The surface covered by the binder on this target, the protein with UniProt accession O67189, brought together the N-terminal strand, several helices, and a nearby strand and loops. It mixed hydrophobic side chains with polar and charged ones. All structures and binding outcomes described here were predicted by computation rather than measured.

Target sequence: METTIFQFQKTFFTKPPKERVFVLHGEEQYLIRTFLSKLKEKYGENYTVLWGDEISEEEFYTALSETSIFGGSKEKAVVIYNFGDFLKKLGRKKKEKERLIKVLRNVKSNYVFIVYDAKLQKQELSSEPLKSVASFGGIVVANRLSKERIKQLVLKKFKEKGINVENDALEYLLQLTGYNLMELKLEVEKLIDYASEKKILTLDEVKRVAFSVSENVNVFEFVDLLLLKDYEKALKVLDSLISFGIHPLQIMKILSSYALKLYTLKRLEEKGEDLNKAMESVGIKNNFLKMKFKSYLKANSKEDLKNLILSLQRIDAFSKLYFQDTVQLLRDFLTSRLEREVVKNTSHGG

Starting nanobody sequence: QVQLQESGGGLVQPGGSLRLSCAASGFTFSSYIMSWVRQAPGEGREWVSYISDSGGETYYADSVKGRFTIARDNVKNTLYLLMDSLKSDDTAVYYCAREEFDFEFAAYFDHWGQGTQVTVSS

Folding the sequences together gives this model.
């Protein structure tokens, strides 16, 4: 089957198709990221990510065929990044490519999503293994949205909140962000909060509040990577956030909030509190967030969380008392953790 | 006010051809992704074809690929579906639909035409 990300998202989450293997590609990568975020919410602990540049052939085939069940759901969502790099490692041998196609064709209990970071050309889609995937699975494209559609989307969002935005203010915002969907979503949310009482946005107000961010990075992605102990990727995401003007105190606030909630949940769990009820008591009511916090609790001991909280408090105190660079203190913290992990274990992917 | 008006449906023999048209008004047609969606008797709605705002990209359901052609004329604000090699299972009401999405990028069809009946029978 061949379809758009919008049609696929609508169908997949209501009446899933019979196909089990999908290629996601396109120019509007944020739309793919949005789909995958909803997929992760649905599958929770049964959502698995594979990095084609990091895994062995045997690990790849095991992950595709694995049916281990914990908690009730039998099926998994397997998301594969850097599939091109996996193909290079597989080699040019026809027999090995035929094995890969056979394994993909015979996926029965899981869903497999092969994610590309660009729009594939017709030549690439006509080449094996993607030609075969188009036959027994699906090709899903995330097309670029026009500037006019992006403008109408932003206008619609302000209108939904009862906010009147001046035309020159809107045009400034669109140009500032370069019509980038991730940046626009972030800046529009900030402007809505700013204008929540006033209900009017002028050009001068947009110039004061909107910040030039041309990078598709999420503070919550940084926090997620850190709490799952992927310090190498966390450092890359941190550097990107800072280079595009995200305030370090915002990062510290979110990370500290998560660390404190996790520590509280560890304490409640030790006292026999039901985990679901405990999560609601600290303000975690969304099922997607509950599944994320379960993953964080699994990855971190109570002592890990205590040490994280103490380190964050120290970084905050040094920032305030000695006017030291919060970013450098965070970077030093992550670098120290990464060096300890490298010494202890060389198998950590990142 | 957004309006979509389909035409060109009818009764046709198996293997025959039809051209559906959808006249659009009340919006900037050239800025919107457009689709054809069909509904057979007693069935749910089935997406048939997609065309980008410029007309440069087209996609088809597997059931119609190679037989149907979607096209648009942004000067005349008209969407087309050229249907060849029609089969009995192509019998349905065919709708022209304007694709929209919210800021969370959930897609939906926000406006539909009245539909035009296509009947393929001997």
């Amino acid at each position: 089957m061949e379809t758009t990300i919008f049609q696929f998202q609508k169908t997949f989450f209501t009446k899933p198709p019979k196909e089990r293997v999908f290629v996601l590609h396109g120019e509007e990568q944020y739309l793919i990221r949005t789909f995958l975020s909803k997929l992760k919410e649905k599958y929770g602990e049964n959502y698995t990510v594979l990095w084609g540049d990091e895994i062995s052939e045997e690990e790849f085939y095991t992950a595709l065929s694995e049916t281990s069940i914990f908690g009730g759901s039998k099926e998994k969502a397997v998301v594969i990044y850097n599939f091109g790099d996996f193909l290079k490692k597989l080699g040019r041998k026809k027999k090995e490519k035929e094995r890969l196609i056979k394994v993909l064709r015979n996926v029965k209990s899981n869903y497999v999503f092969i994610v590309y970071d660009a729009k594939l050309q017709k030549q690439e889609l006509s080449s094996e293994p993607l030609k075969s995937v188009a036959s027994f699975g699906g090709i899903v494209v995330a097309n670029r949205l026009s500037k006019e559609r992006i403008k109408q989307l932003v206008l619609k969002k302000f209108k939904e909140k009862g906010i009147n935005v001046e035309n020159d203010a809107l045009e400034y915002l669109l140009q500032l962000t370069g019509y980038n969907l991730m940046e626009l979503k972030l800046e529009v949310e900030k402007l809505i909060d700013y204008a929540s009482e006033k209900k009017i946005l002028t050009l001068d107000e947009v110039k004061r509040v909107a910040f030039s961010v041309s990078e598709n990075v999420n503070v919550f992605e940084f926090v997620d990577l850190l709490l799952l102990k992927d310090y190498e990727k966390a450092l890359k995401v941190l550097d990107s956030l800072i280079s595009f003007g995200i305030h370090p105190l915002q990062i510290m606030k979110i990370l500290s909030s998560y660390a404190l909630k996790l520590y509280t949940l560890k304490r409640l769990e030790e006292k026999g509190e039901d985990l679901n009820k405990a999560m609601e008591s600290v303000g975690i009511k969304n099922n997607f967030l509950k599944m994320k916090f379960k993953s964080y609790l699994k990855a971190n001991s109570k002592e890990d969380l205590k040490n994280l909280i103490l380190s964050l408090q120290r970084i905050d105190a040094f920032s305030k008392l000695y006017f030291q660079d919060t970013v450098q203190l965070l970077r030093d913290f992550l670098t120290s953790r990464l060096e300890r992990e490298v010494v202890k274990n060389t198998s950590h992917g990142g | 006010q957004v309006q979509l008006q389909e035409s060109g449906g009818g009764l046709v023999q198996p293997g025959g051809s039809l051209r559906l048209s959808c006249a659009a008004s009340g919006f900037t047609f050239s800025s919107y992704i457009m689709s054809w969606v069909r509904q057979a008797p007693g069935e749910g709605r089935e997406w048939v074809s997609y065309i980008s705002d410029s007309g440069g990209e087209t996609y088809y359901a597997d059931s119609v690929k190679g037989r149907f052609t979607i096209a648009r004329d942004n000067v005349k604000n008209t969407l087309y579906l050229l249907m060849d090699s029609l089969k009995s299972d192509d019998t349905a009401v065919y709708y022209c639909a304007r694709e929209e999405f919210d800021f969370e990028f959930a897609a939906y069809f926000d406006h539909w035409g009245q539909g035009t009946q296509v009947t393929v029978s001997s």

Residues are numbered sequentially along each chain, not by an antibody scheme. Each variant was made from the current lead and compared with it. The first lead was the starting nanobody, which the model could not place on the target with confidence.

## Variant 1: A106M

Binder residue A106, in the third antigen-binding loop (CDR3), was replaced by methionine. Without a reliable starting pose, the alanine had no assignable contacts. The mutation was predicted to be deleterious and was dropped. The variant's placement was also uncertain, so no contact could explain the result.

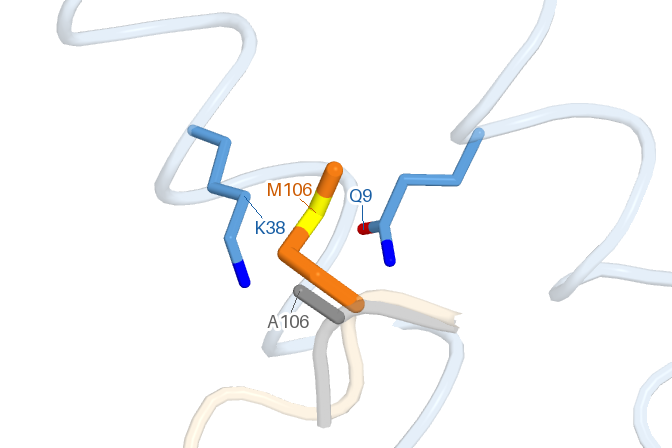
A106M is shown near target Q9 and K38, with the old side chain in gray, the new one in orange and target residues in blue. Only one of the repeated predictions is pictured each time, with dashes for its possible hydrogen bonds; some don't hold up in repeat predictions, and the text doesn't count them.

## Variant 2: D102V

Valine replaced the acidic D102 of CDR3, whose partners were likewise unknown. The variant ranked worse, and the starting design remained the lead. Neither had a dependable pose, which left the cause open.

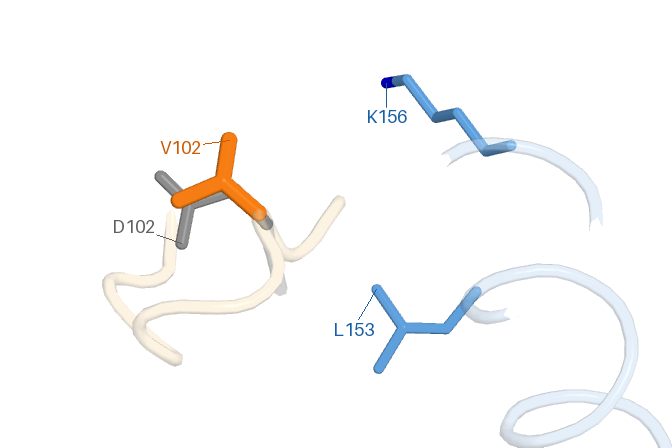
D102V is shown with target L153 and K156.

## Variant 3: A106T

A106, still without defined contacts, was changed to threonine. The calculation favored this mutation, and the variant became the current lead. The binder now had a defined pose, in which T106 grazed target Q9 and K38. A small polar side chain may have suited these polar neighbors, although such light contact did not fully account for the gain.

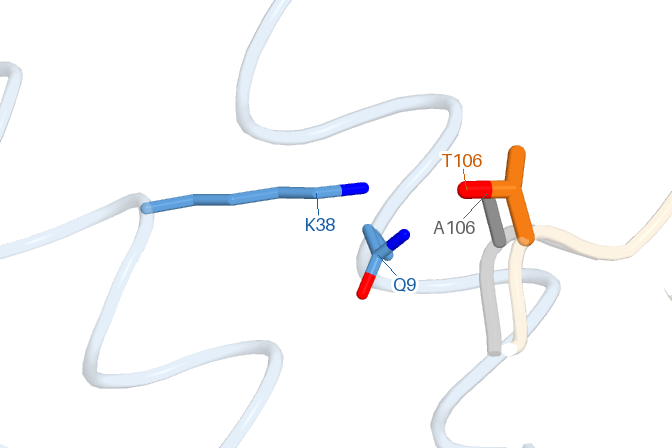
A106T is shown with target Q9 and K38.

## Variant 4: E57Y

In CDR2, E57 formed a salt bridge with target K119 and rested against target N143. With tyrosine in its place, the variant ranked far worse and was set aside. The model no longer settled on a binding pose. Tyrosine can form hydrogen bonds but carries no negative charge, so losing the pairing with the lysine was a likely cause.

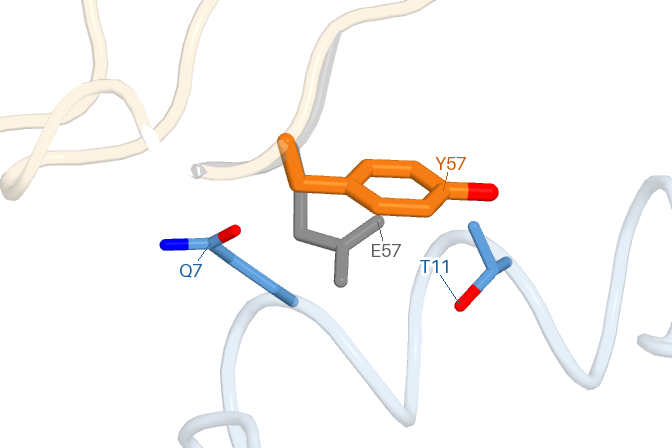
E57Y is shown with target Q7 and T11, the previous binder being superimposed on the new pose.

## Variant 5: Y59N

Asparagine was substituted for Y59, a CDR2 residue that lay against target E2, T4 and V141. By the model, this variant was much less likely to bind, so the tyrosine stayed. No reliable pose remained. The broad ring probably covered these strand residues in a way that a short amide could not.

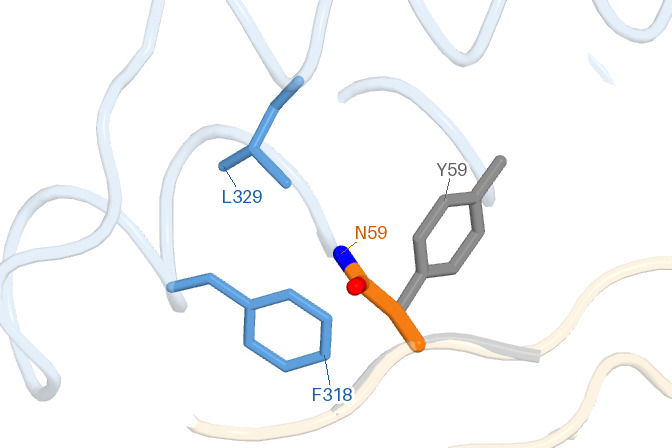
Y59N is shown with target F318 and L329, the previous binder being superimposed on the new pose.

## Variant 6: I33V

I33 in CDR1, which made no consistent contact with the target, was shortened to valine. The mutation was predicted to be neutral and was not carried forward. V33 only brushed target R149. Elsewhere, binder D62 gained a hydrogen bond to the backbone of target M1, while binder Y108 lost one to target K156. Exchanging one aliphatic side chain for another apparently offered the arginine little.

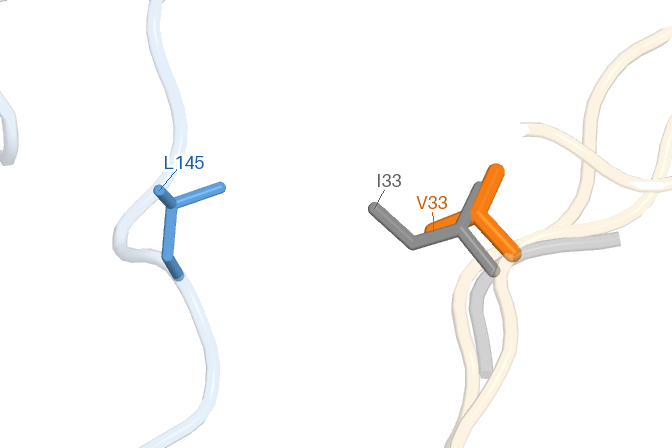
I33V is shown with target L145.

## Variant 7: E57M

Binder E57, the salt-bridge partner of target K119 and a neighbor of target N143, was mutated to methionine. This change was disfavored by the calculation, and the glutamate was retained. The pose again became uncertain. Since both a flexible chain and an aromatic ring had fared worse here, the negative charge seemed to be what mattered.

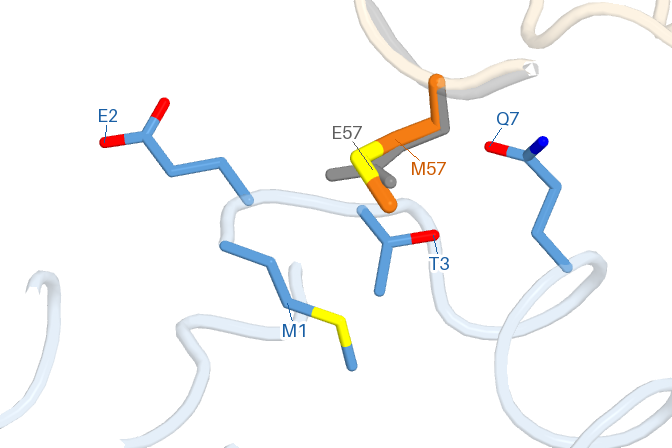
E57M is shown with target M1, E2, T3 and Q7, the previous binder being superimposed on the new pose.

## Variant 8: I33E

Glutamate replaced binder I33, which had no steady partner on the target. The variant ranked far better and became the current lead, carrying I33E/A106T.

E33 formed a salt bridge with target R149. CDR3 also gained contacts: the backbones of E104 and F105 formed hydrogen bonds to target K38 and Q9, respectively, and F105 settled against target F6. Valine had made little difference at this position, which suggested that the gain came from pairing a charge with the arginine, perhaps helping to seat the neighboring loop as well.

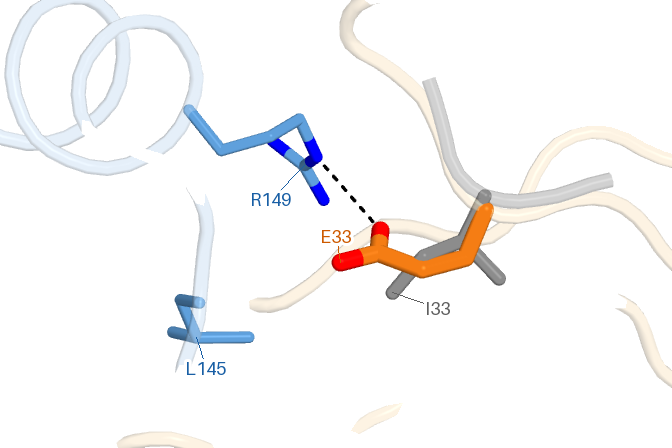
I33E is shown with target L145 and R149.

## Variant 9: T106W

Binder T106, by now hydrogen-bonded to target K38, was enlarged to tryptophan. The ranking hardly moved, and threonine was kept. W106 lay against target Q9, F13 and K38. New hydrogen bonds involving backbone atoms joined binder D62, F101 and F105 to target M1, K156 and K38, respectively, while binder Y108 lost its bond to K156.

These gains and losses may have balanced. The tolerance of tryptophan also argued against bulk alone as the trouble with methionine, although that mutation had been made in a different background.

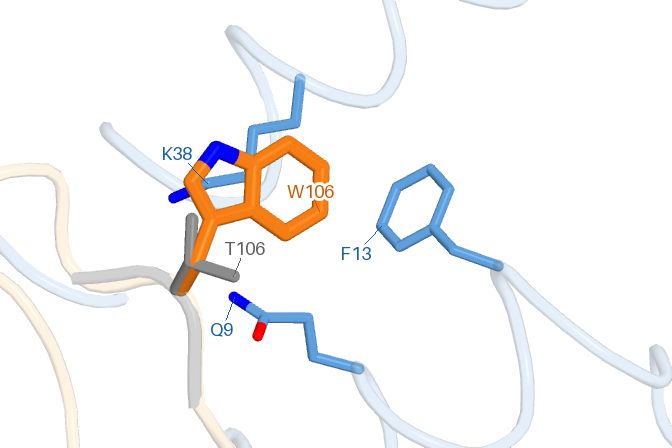
T106W is shown with target Q9, F13 and K38.

## Variant 10: F109D

F109 of CDR3, whose ring leaned on target K10, was changed to aspartate. The mutation was expected neither to help nor to hurt, and the lead was unchanged.

D109 made no lasting target contact. Binder E99 lost its salt bridge to target K10, and binder Y59 lost contact with target T3. In return, binder Y50 formed a hydrogen bond to target N143, binder E99 and F103 met target F6 and V154, and binder D62 no longer sat close to the like charge of target E19. This rearrangement may have compensated for the missing ring.

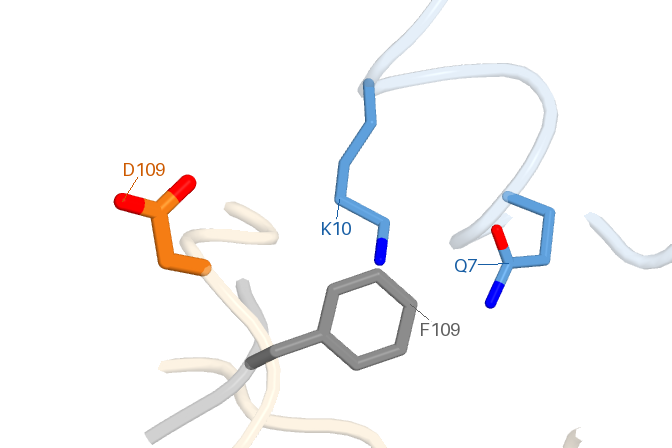
F109D is shown with target Q7 and K10.

## Variant 11: F103M

In CDR3, F103 sat among target L153, K157, K185 and V188. Its replacement by methionine was predicted to be neutral and was not adopted. M103 touched the same residues, suggesting that a flexible hydrophobic chain could also fit this patch, where the lysines offer long hydrocarbon stems.

Binder D62 gained a hydrogen bond to the backbone of target M1, and binder T106 lost its bond to target K38. Binder E104 lost both a salt bridge with target K185 and a close approach to the like-charged target E189.

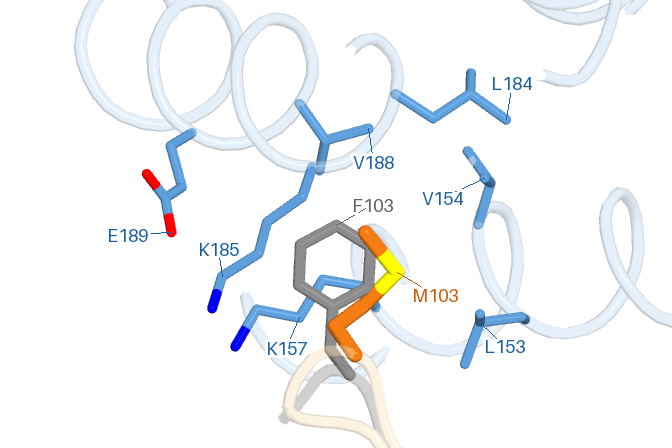
F103M is shown with target residues including L153, K157, K185 and V188.

## Variant 12: F103W

The same phenylalanine, nestled against target L153, K157, K185 and V188, was mutated to tryptophan. By the model, the variant was more likely to bind, and it became the current lead.

W103 kept those contacts and also reached target V154. It formed a backbone hydrogen bond to target K185 and another hydrogen bond to target E189. The indole ring probably suited this site because it combined a larger hydrophobic face with an NH donor, which the side chains of phenylalanine and methionine both lack.

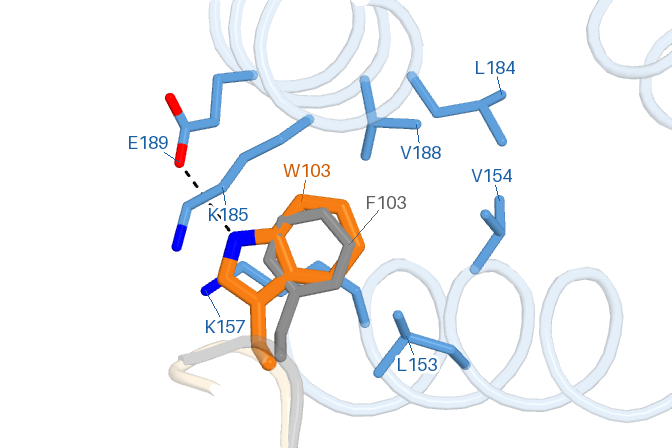
F103W is shown with target residues including L153, V154, K185 and E189.

## Variant 13: F109Q

Glutamine replaced binder F109, which still rested on target K10. The calculation strongly disfavored the mutation, and it was discarded. Q109 scarcely reached the lysine. Binder Y59 and D62 lost contact with target V141 and M1, and binder E99 lost its backbone hydrogen bond to target R149.

Removal of the ring was not a sufficient explanation, because aspartate had been tolerated in the previous lead. The difference may have been that no new contacts offset the losses here.

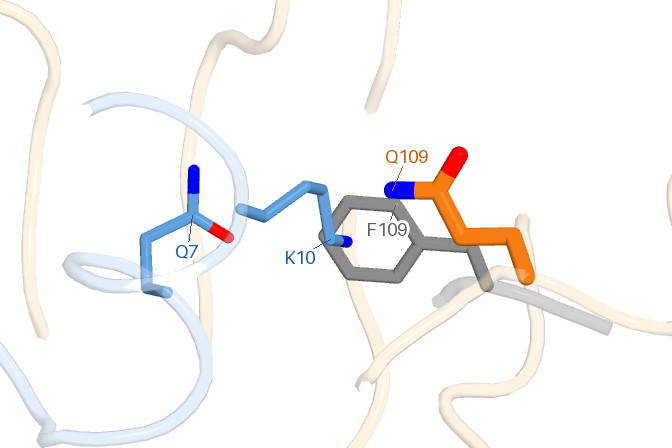
F109Q is shown with target Q7 and K10.

## Variant 14: E100F

E100 in CDR3, which formed salt bridges with target R149 and K156, was exchanged for phenylalanine. The mutation was expected to hurt, so the glutamate stayed.

F100 lay against the same residues but could not pair with their charges. Binder S35, Y50 and E99 gained contacts with target Q7, whereas binder E57 lost its salt bridge to target K119, and binder Y59 and D62 parted from target V141 and M1. The new contacts apparently did not make up for the lost charge pairs.

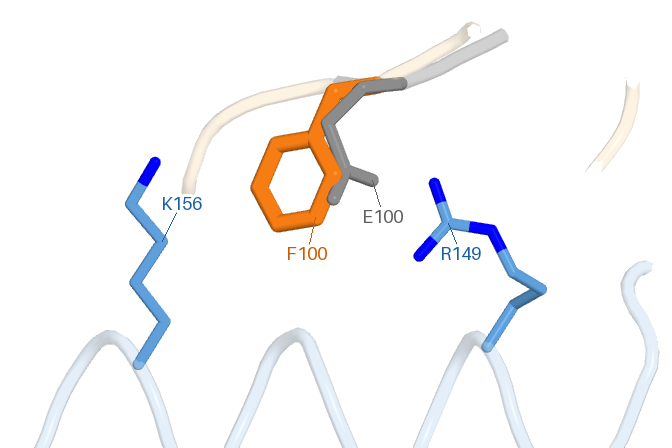
E100F is shown with target R149 and K156.

## The final design and the target's preferences

The best design was variant 12, carrying I33E/F103W/A106T. It ranked far better than the starting nanobody, and its interface was predicted with confidence.

Final nanobody sequence: QVQLQESGGGLVQPGGSLRLSCAASGFTFSSYEMSWVRQAPGEGREWVSYISDSGGETYYADSVKGRFTIARDNVKNTLYLLMDSLKSDDTAVYYCAREEFDWEFTAYFDHWGQGTQVTVSS

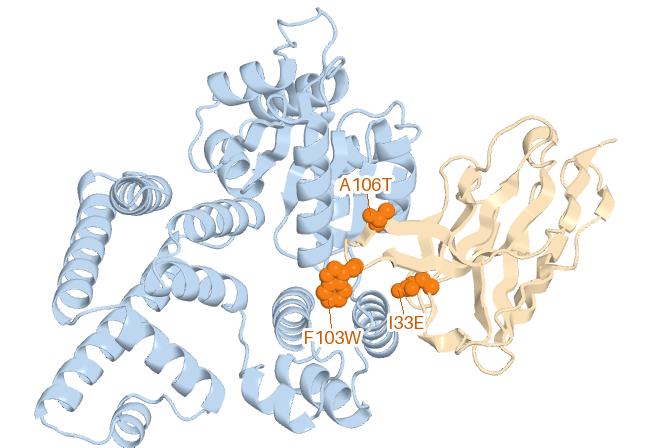
The final complex is shown with the target in pale blue, the binder in pale orange and the side chains of I33E/F103W/A106T as orange spheres.

The predictions favored a binder with an aromatic CDR3 flanked by acidic residues. Binder F101, W103 and F105 gathered around target L153, with F101 and F105 also covering target F6, although those two phenylalanines were never varied. Tryptophan ranked best of the residues tried at binder position 103, and tyrosine was strongly preferred to asparagine at 59, against the target's strands. Threonine sufficed at 106, where tryptophan added no clear benefit.

Glutamate was favored at binder positions 33, 57 and 100, facing target R149, K119 and K156. The changes to avoid, by the calculation, were uncharged replacements for these glutamates, loss of the ring at 59, and glutamine at 109. Valine at 102 and methionine at 106 were also disfavored, though they were tried only in the starting design.